# Fitting a nanobody to a HigA family antitoxin

How does a binder cover greasy side chains while satisfying the polar groups around them? The site considered here, on an addiction module antidote protein of the HigA family, posed that problem by mixing methionine, leucine and phenylalanine with acidic residues and exposed backbone. All structures and changes in binding below were computed, not measured.

Target sequence: MLMTKRKPATVAEILVEEFMMPMGLTQAALAEAMGVQRKHVNELCNDRRSVTAATALILARVFGNSPDFWLNVQRRSDLWNAMHSPKERSRIERAKPLKNAA

Starting nanobody: EVQLVESGGGLVKPGGSLRLSCAASGFTVSSYPMAWFRQAPGKEREFVSAIMNAVLTSYADSVKGRFTISRDNAKNSLYLQMNSLRAEDTAVYYCAAKYLSDSPSFLRGFGVWGQGTLVTVSS

Computed backbone of the complex, before any changes:
């Protein structure tokens, strides 16, 4: 119900394909606007770095998004990946629901 | 009340110049990405230029090198300097602000728009 059967886009995919490429923005220019190192932006663009709350707010300020936008993109992707990982599914299924008082 | 009001449109000959202005009220222009869009008769609205901060601007390929976006924080205004105008630049030009958007695309989700100003480039 909360998740589609299709894999949701990652932060890297949204950032590169929907924000940077259509606007012709370089990683260097984005890093300067964000006040971070170029390596930081490169890692975000290549799915090698998770978005922290601070980074999400910085991105939202640069692009005019709501404060929670980038964390919501990440959350949907992370939950989908965990739900479709055989290893994580096994761990999740071992957790027991709280007992009904009936 | 949040409002954007464009001005500076008019009739100009090919090769000429115009400067469009967009006065903002109810918010600070430097706090949000701002953009210019245009719509020619019978066509869809298209992106012209955006400014996200002093070092982060973008232009549609069709206007690169001819148009310059800027803002004046003291006057709370956005500008579009249009040089070397062509007949295909004829359109209604709109100012817009990206205001707390949930859109998964930068080019969509502009929530504040002006009424538009007409630019006609004709011999």
């Amino acid at each position: 119900m909360l998740m589609t059967k299709r894999k949701p886009a990652t932060v890297a995919e949204i950032l590169v394909e929907e924000f940077m490429m259509p606007m012709g923005l370089t990683q260097a220019a984005l890093a300067e606007a964000m006040g971070v190192q170029r390596k930081h932006v490169n890692e975000l663009c290549n799915d090698r770095r998770s978005v922290t709350a601070a980074t999400a707010l910085i991105l939202a300020r640069v692009f005019g998004n709501s404060p929670d936008f980038w964390l919501n993109v990440q959350r949907r992707s992370d939950l989908w990946n965990a739900m479709h990982s055989p290893k994580e599914r096994s761990r999740i299924e071992r957790a027991k629901p709280l007992k009904n008082a009936a | 009340e949040v409002q954007l009001v464009e001005s500076g449109g008019g009739l100009v000959k090919p090769g000429g110049s115009l400067r469009l202005s967009c006065a903002a009220s109810g918010f600070t222009v430097s706090s949000y990405p701002m953009a210019w869009f245009r719509q020619a008769p019978g066509k869809e609205r298209e992106f012209v230029s955006a400014i996200m901060n002093a070092v982060l601007t973008s232009y549609a390929d069709s206007v690169k090198g001819r148009f310059t976006i800027s803002r004046d924080n003291a006057k709370n205004s956005l500008y579009l300097q249009m040089n070397s105008l062509r007949a295909e630049d004829t359109a209604v030009y709109y100012c817009a602000a990206k205001y707390l958007s949930d859109s998964p695309s930068f080019l969509r989700g502009f929530g504040v728009w002006g009424q538009g100003t007409l630019v006609t480039v004709s011999s």

Numbering runs sequentially along each chain and follows no antibody scheme. Each trial applied one edit to the baseline, the best nanobody up to that point.

## 1. L100G

L100, in CDR3, rested against target S66 and shared a backbone hydrogen bond with target G64. The L100G change was predicted to hurt binding and was dropped. The variant could not be placed reliably on the target. Glycine may have both removed packing and loosened the loop.

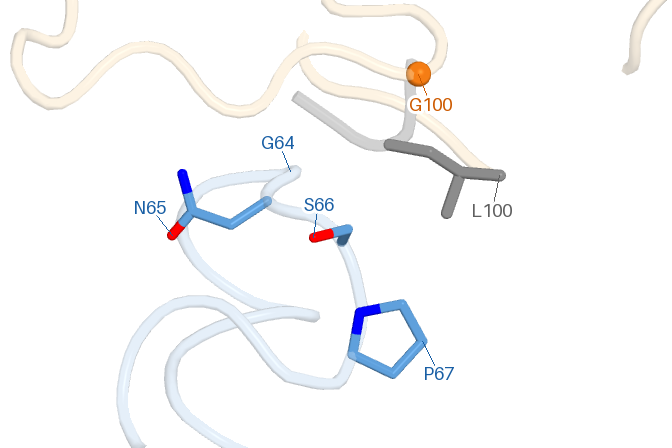
L100G is shown with the old side chain in gray, the new residue in orange, and target G64, N65, S66 and P67 in blue. Here and below, any dashes link polar atoms that lie close in one sampled model; the description keeps to bonds found in a majority of the models.

## 2. S103R

S103, also in CDR3, only grazed target F19, N65 and F69. For the S103R variant, computed affinity held steady, so serine stayed. Arginine was just as peripheral, and a new contact between nanobody P104 and target F69 brought no evident benefit.

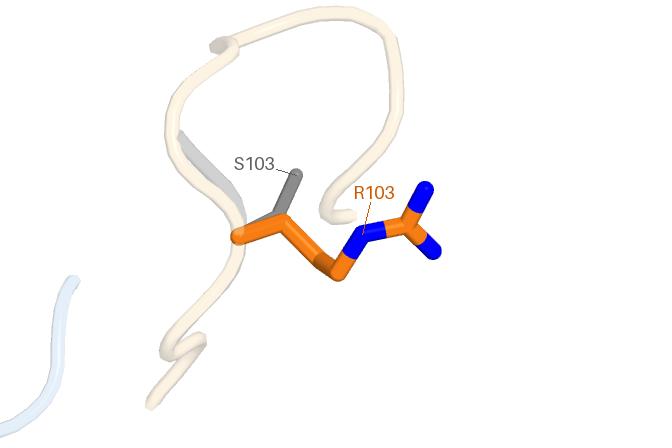
S103R is shown with no target residue close enough to draw.

## 3. S103H

The same serine, at the fringe of target F19, N65 and F69, next became histidine. Put simply, S103H was predicted to make the nanobody stick more tightly, and it entered the baseline. Histidine hardly touched those residues either, although nanobody K98 now leaned on target F63. An indirect effect on loop shape was plausible.

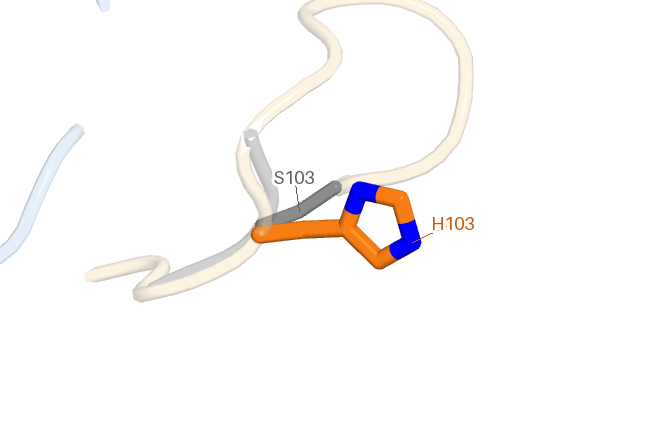
S103H is shown with no target residue in drawing range.

## 4. S58G

In CDR2, S58 lay against target M23 and hydrogen-bonded to its backbone. The prediction marked S58G as a likely improvement, and it was carried forward.

Glycine merely brushed target M23 and L25, but its neighbor Y59 gained a backbone-to-backbone hydrogen bond with target M23. Nanobody M52 also reached target V62, and nanobody L56 reached target L30. Removing the side chain probably let CDR2 settle closer against the hydrophobic surface.

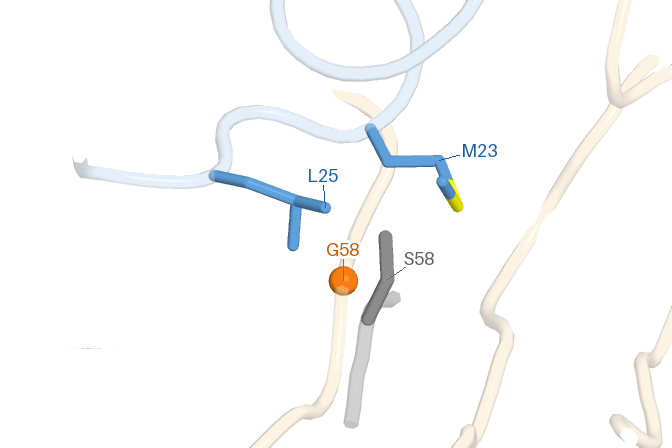
S58G is shown beside target M23 and L25.

## 5. A50D

A50, in CDR2, made only glancing contact with target M23. In the model, the A50D variant seemed to bind far less strongly than the baseline, and it was discarded. No dependable bound arrangement emerged. A carboxylate beside methionine would probably have lost water without gaining a polar partner.

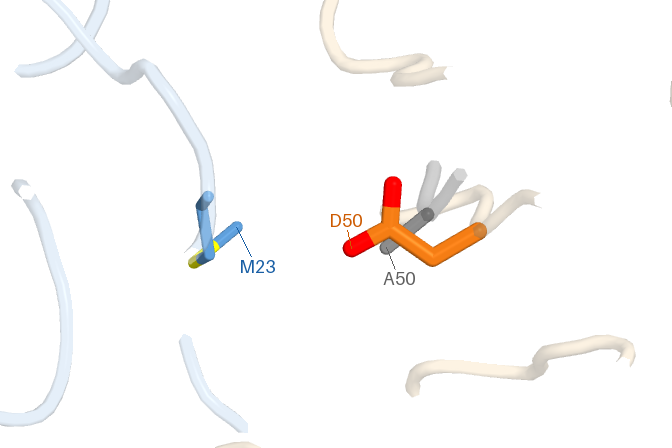
A50D is shown beside target M23.

## 6. G58E

G58 of CDR2 skimmed target M23 and L25. Computationally, G58E seemed to hurt binding severely, so glycine remained.

Glutamate pressed on target M23, and nanobody R108 gained a salt bridge to target E18. However, the nanobody lost its Y59 backbone bond, along with the contacts from its M52 to target L25 and its L56 to target L30. Added bulk likely displaced CDR2, with charge in a greasy setting adding to the cost.

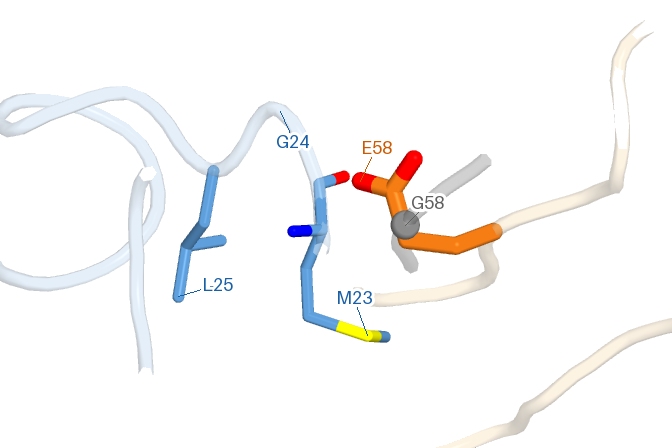
G58E is shown with target M23, G24 and L25.

## 7. V55W

V55, in CDR2, sat against target E32. The V55W change was predicted to be neutral for binding and was not kept. Tryptophan covered target E32 and A33, while nanobody S105 met target E18. The ring may have stayed too exposed to water for the added contact to matter.

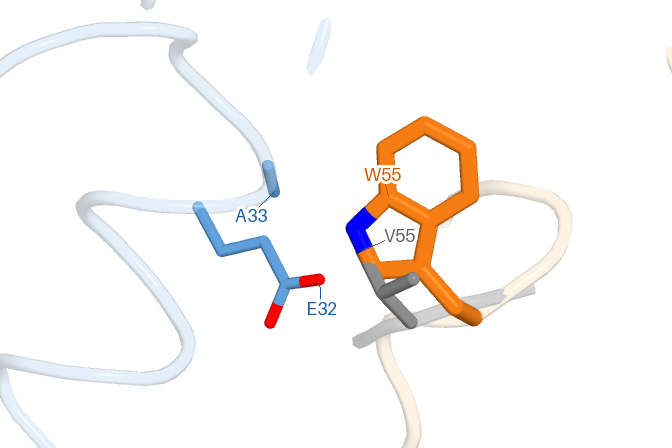
V55W is shown with target E32 and A33.

## 8. K98R

K98 of CDR3 lay along target F63 and G64, hydrogen-bonding to the backbone of the former. For the K98R variant, modelled affinity was essentially unchanged, and lysine was retained. Arginine preserved that bond and contacted target F19, but nanobody Y59 lost its backbone bond to target M23. Gains and losses may have cancelled.

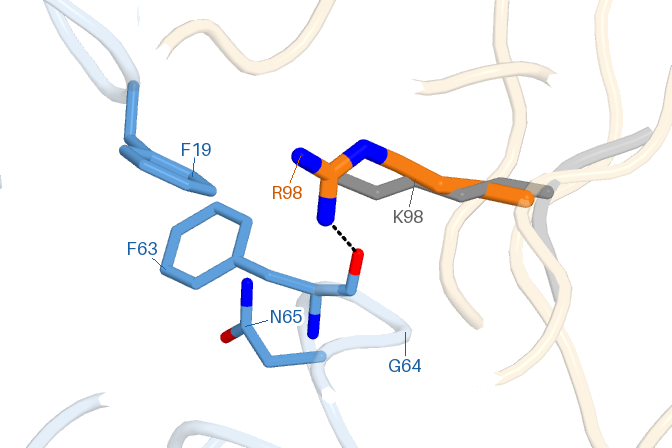
K98R is shown with target F19, F63, G64 and N65.

## 9. G58I

Isoleucine replaced the CDR2 glycine that lightly touched target M23 and L25. G58I was predicted to make the nanobody stick less tightly and was set aside.

Isoleucine met target M23, but nanobody F47, M52 and L56 lost contact with target M23, L25 and A29, respectively. Even a hydrophobic side chain apparently acted as a wedge here.

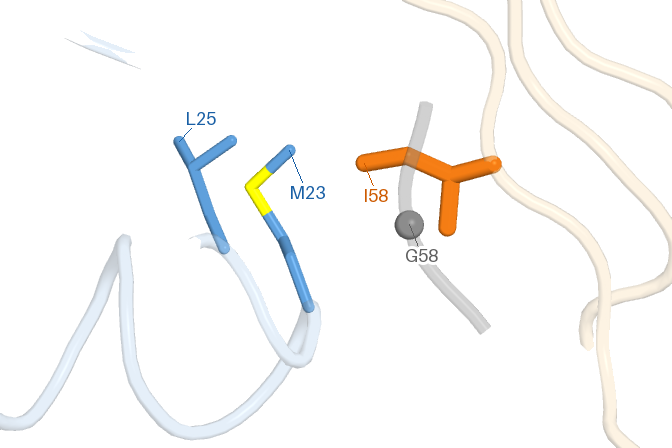
G58I is shown beside target M23 and L25.

## 10. G58W

The same glycine, just within reach of target M23 and L25, became tryptophan. By prediction, G58W was likely a setback, and the baseline stood.

The ring spread over target M23, G24 and L25. Meanwhile, nanobody M52 parted from target L25 and V62, and nanobody V55 from target E32. As with the other side chains at this position, local contact seemed to come at the neighbors' expense.

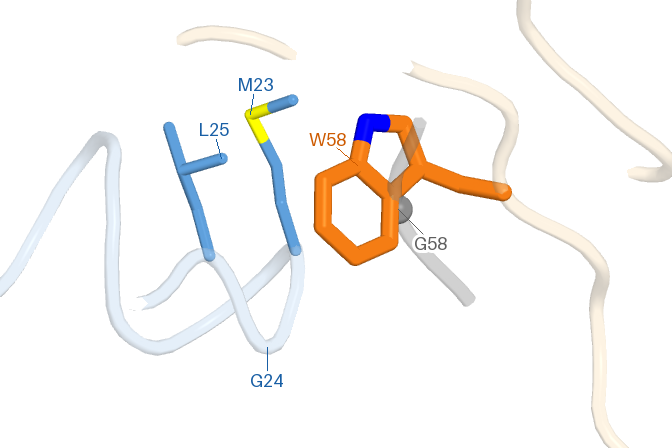
G58W is shown with target M23, G24 and L25.

## 11. K98Q

Glutamine replaced the CDR3 lysine that touched target G64 and bonded to the backbone of target F63. The modelled K98Q variant seemed to bind about as strongly as the baseline and was not adopted. Glutamine lost the bond and only skirted target F63, G64 and N65, suggesting that neither the bond nor the positive charge was essential.

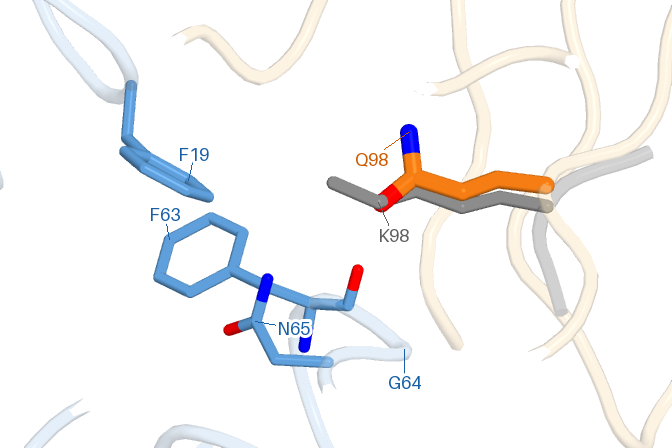
K98Q is shown with target F19, F63, G64 and N65.

## 12. L107I

L107, in CDR3, rested on target P22. L107I looked binding-neutral in the computation, so leucine stayed. Isoleucine held the same contact, and nanobody K98 gained a hydrogen bond to the backbone of target G64. The two equally sized aliphatic side chains apparently covered the proline similarly well.

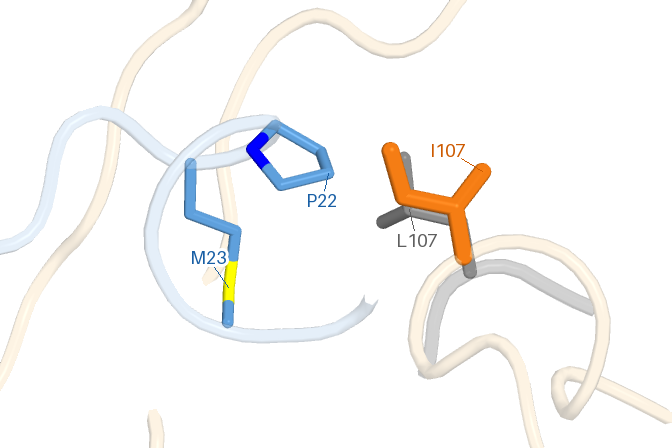
L107I is shown beside target P22 and M23.

## 13. D102F

D102 of CDR3 hydrogen-bonded to target S66 while lying near the like charge of target D68. The D102F change was predicted to hurt binding greatly and was rejected. Phenylalanine scarcely reached target S66 and could not replace the bond. That polar contact probably mattered more than any relief from charge repulsion, although the ring's bulk may also have fitted poorly.

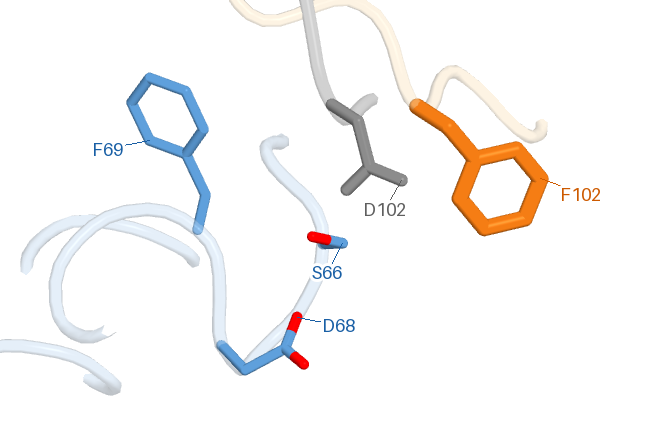
D102F is shown with target S66, D68 and F69.

## 14. Y99F

Y99, in CDR3, had only marginal contact with target G64. For the Y99F variant, predicted affinity improved, and it became the baseline. Phenylalanine, which lacks tyrosine's hydroxyl, made the same faint contact. The contacts did not explain the gain.

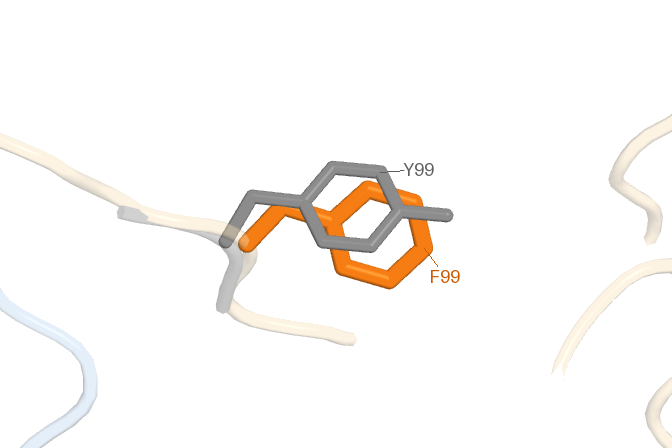
Y99F is shown with no target residue near enough to draw.

## 15. L107F

In this baseline, L107 of CDR3 lay against both P22 and M23 of the target. L107F was computed to make the nanobody stick less tightly and was dropped. Phenylalanine kept both contacts, and nanobody S101 gained a backbone bond with target S66. The contacts offered no clear cause, though a larger, flat ring may have fitted less comfortably than leucine or isoleucine.

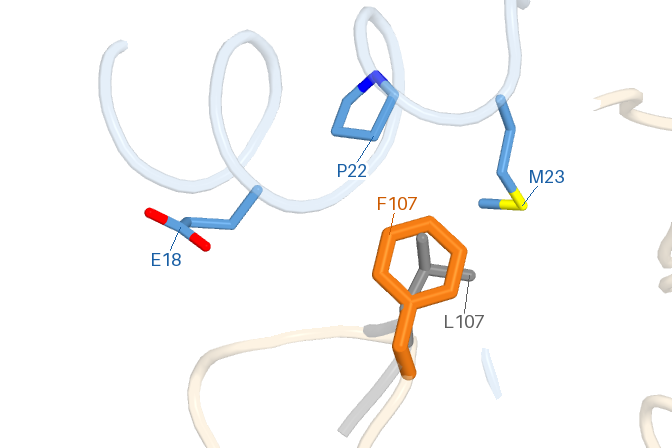
L107F is shown with target E18, P22 and M23.

## 16. S31D

S31, in CDR1, had no consistent contact with the target. On the prediction, S31D was likely a wash, and it was not kept. Aspartate found no lasting partner either, presumably leaving its charge in water.

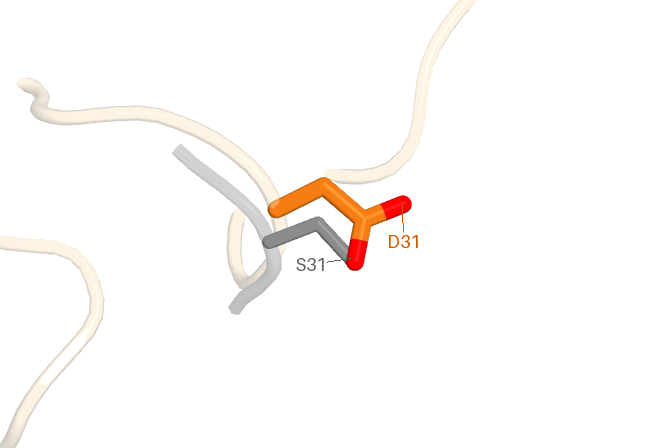
S31D is shown with no target residue close enough to appear.

## What this target wants from a binder

The best design carried S58G, Y99F and S103H. It was predicted to bind far better than the starting nanobody, with moderate confidence in the modelled interface.

Final nanobody: EVQLVESGGGLVKPGGSLRLSCAASGFTVSSYPMAWFRQAPGKEREFVSAIMNAVLTGYADSVKGRFTISRDNAKNSLYLQMNSLRAEDTAVYYCAAKFLSDHPSFLRGFGVWGQGTLVTVSS

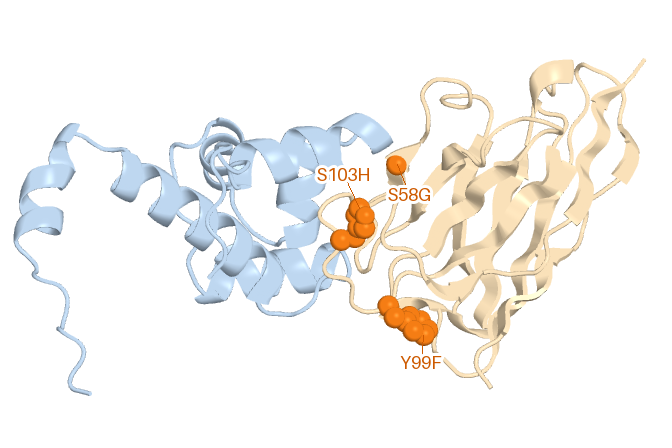
The whole final complex is shown with the target in pale blue, the nanobody in pale orange, and side chains that differ from the start as orange spheres.

The predictions favored hydrophobic cover over the target's greasy patch. Nanobody F106 covered target F19, M23 and F63, nanobody M52 met target M23, L25 and V62, and nanobody L56 lay across target L25, A29, L30 and A33. The nanobody's P33, F47 and A54 added packing, while its N53, Y59, S101 and F106 hydrogen-bonded to the target's backbone. None of these positions was edited, so their roles rest on the modelled structure alone.

Among the edited nanobody positions, the predictions favored glycine at 58, leucine over glycine at 100, a hydrogen-bonding aspartate at 102 and a medium aliphatic side chain at 107. They also preferred phenylalanine at 99 and histidine at 103, despite little direct contact, and were indifferent to the edits tried at 31, 55 and 98. They argued against bulk at 58, negative charge at 50 or 58 beside target M23, and phenylalanine at 102 or 107.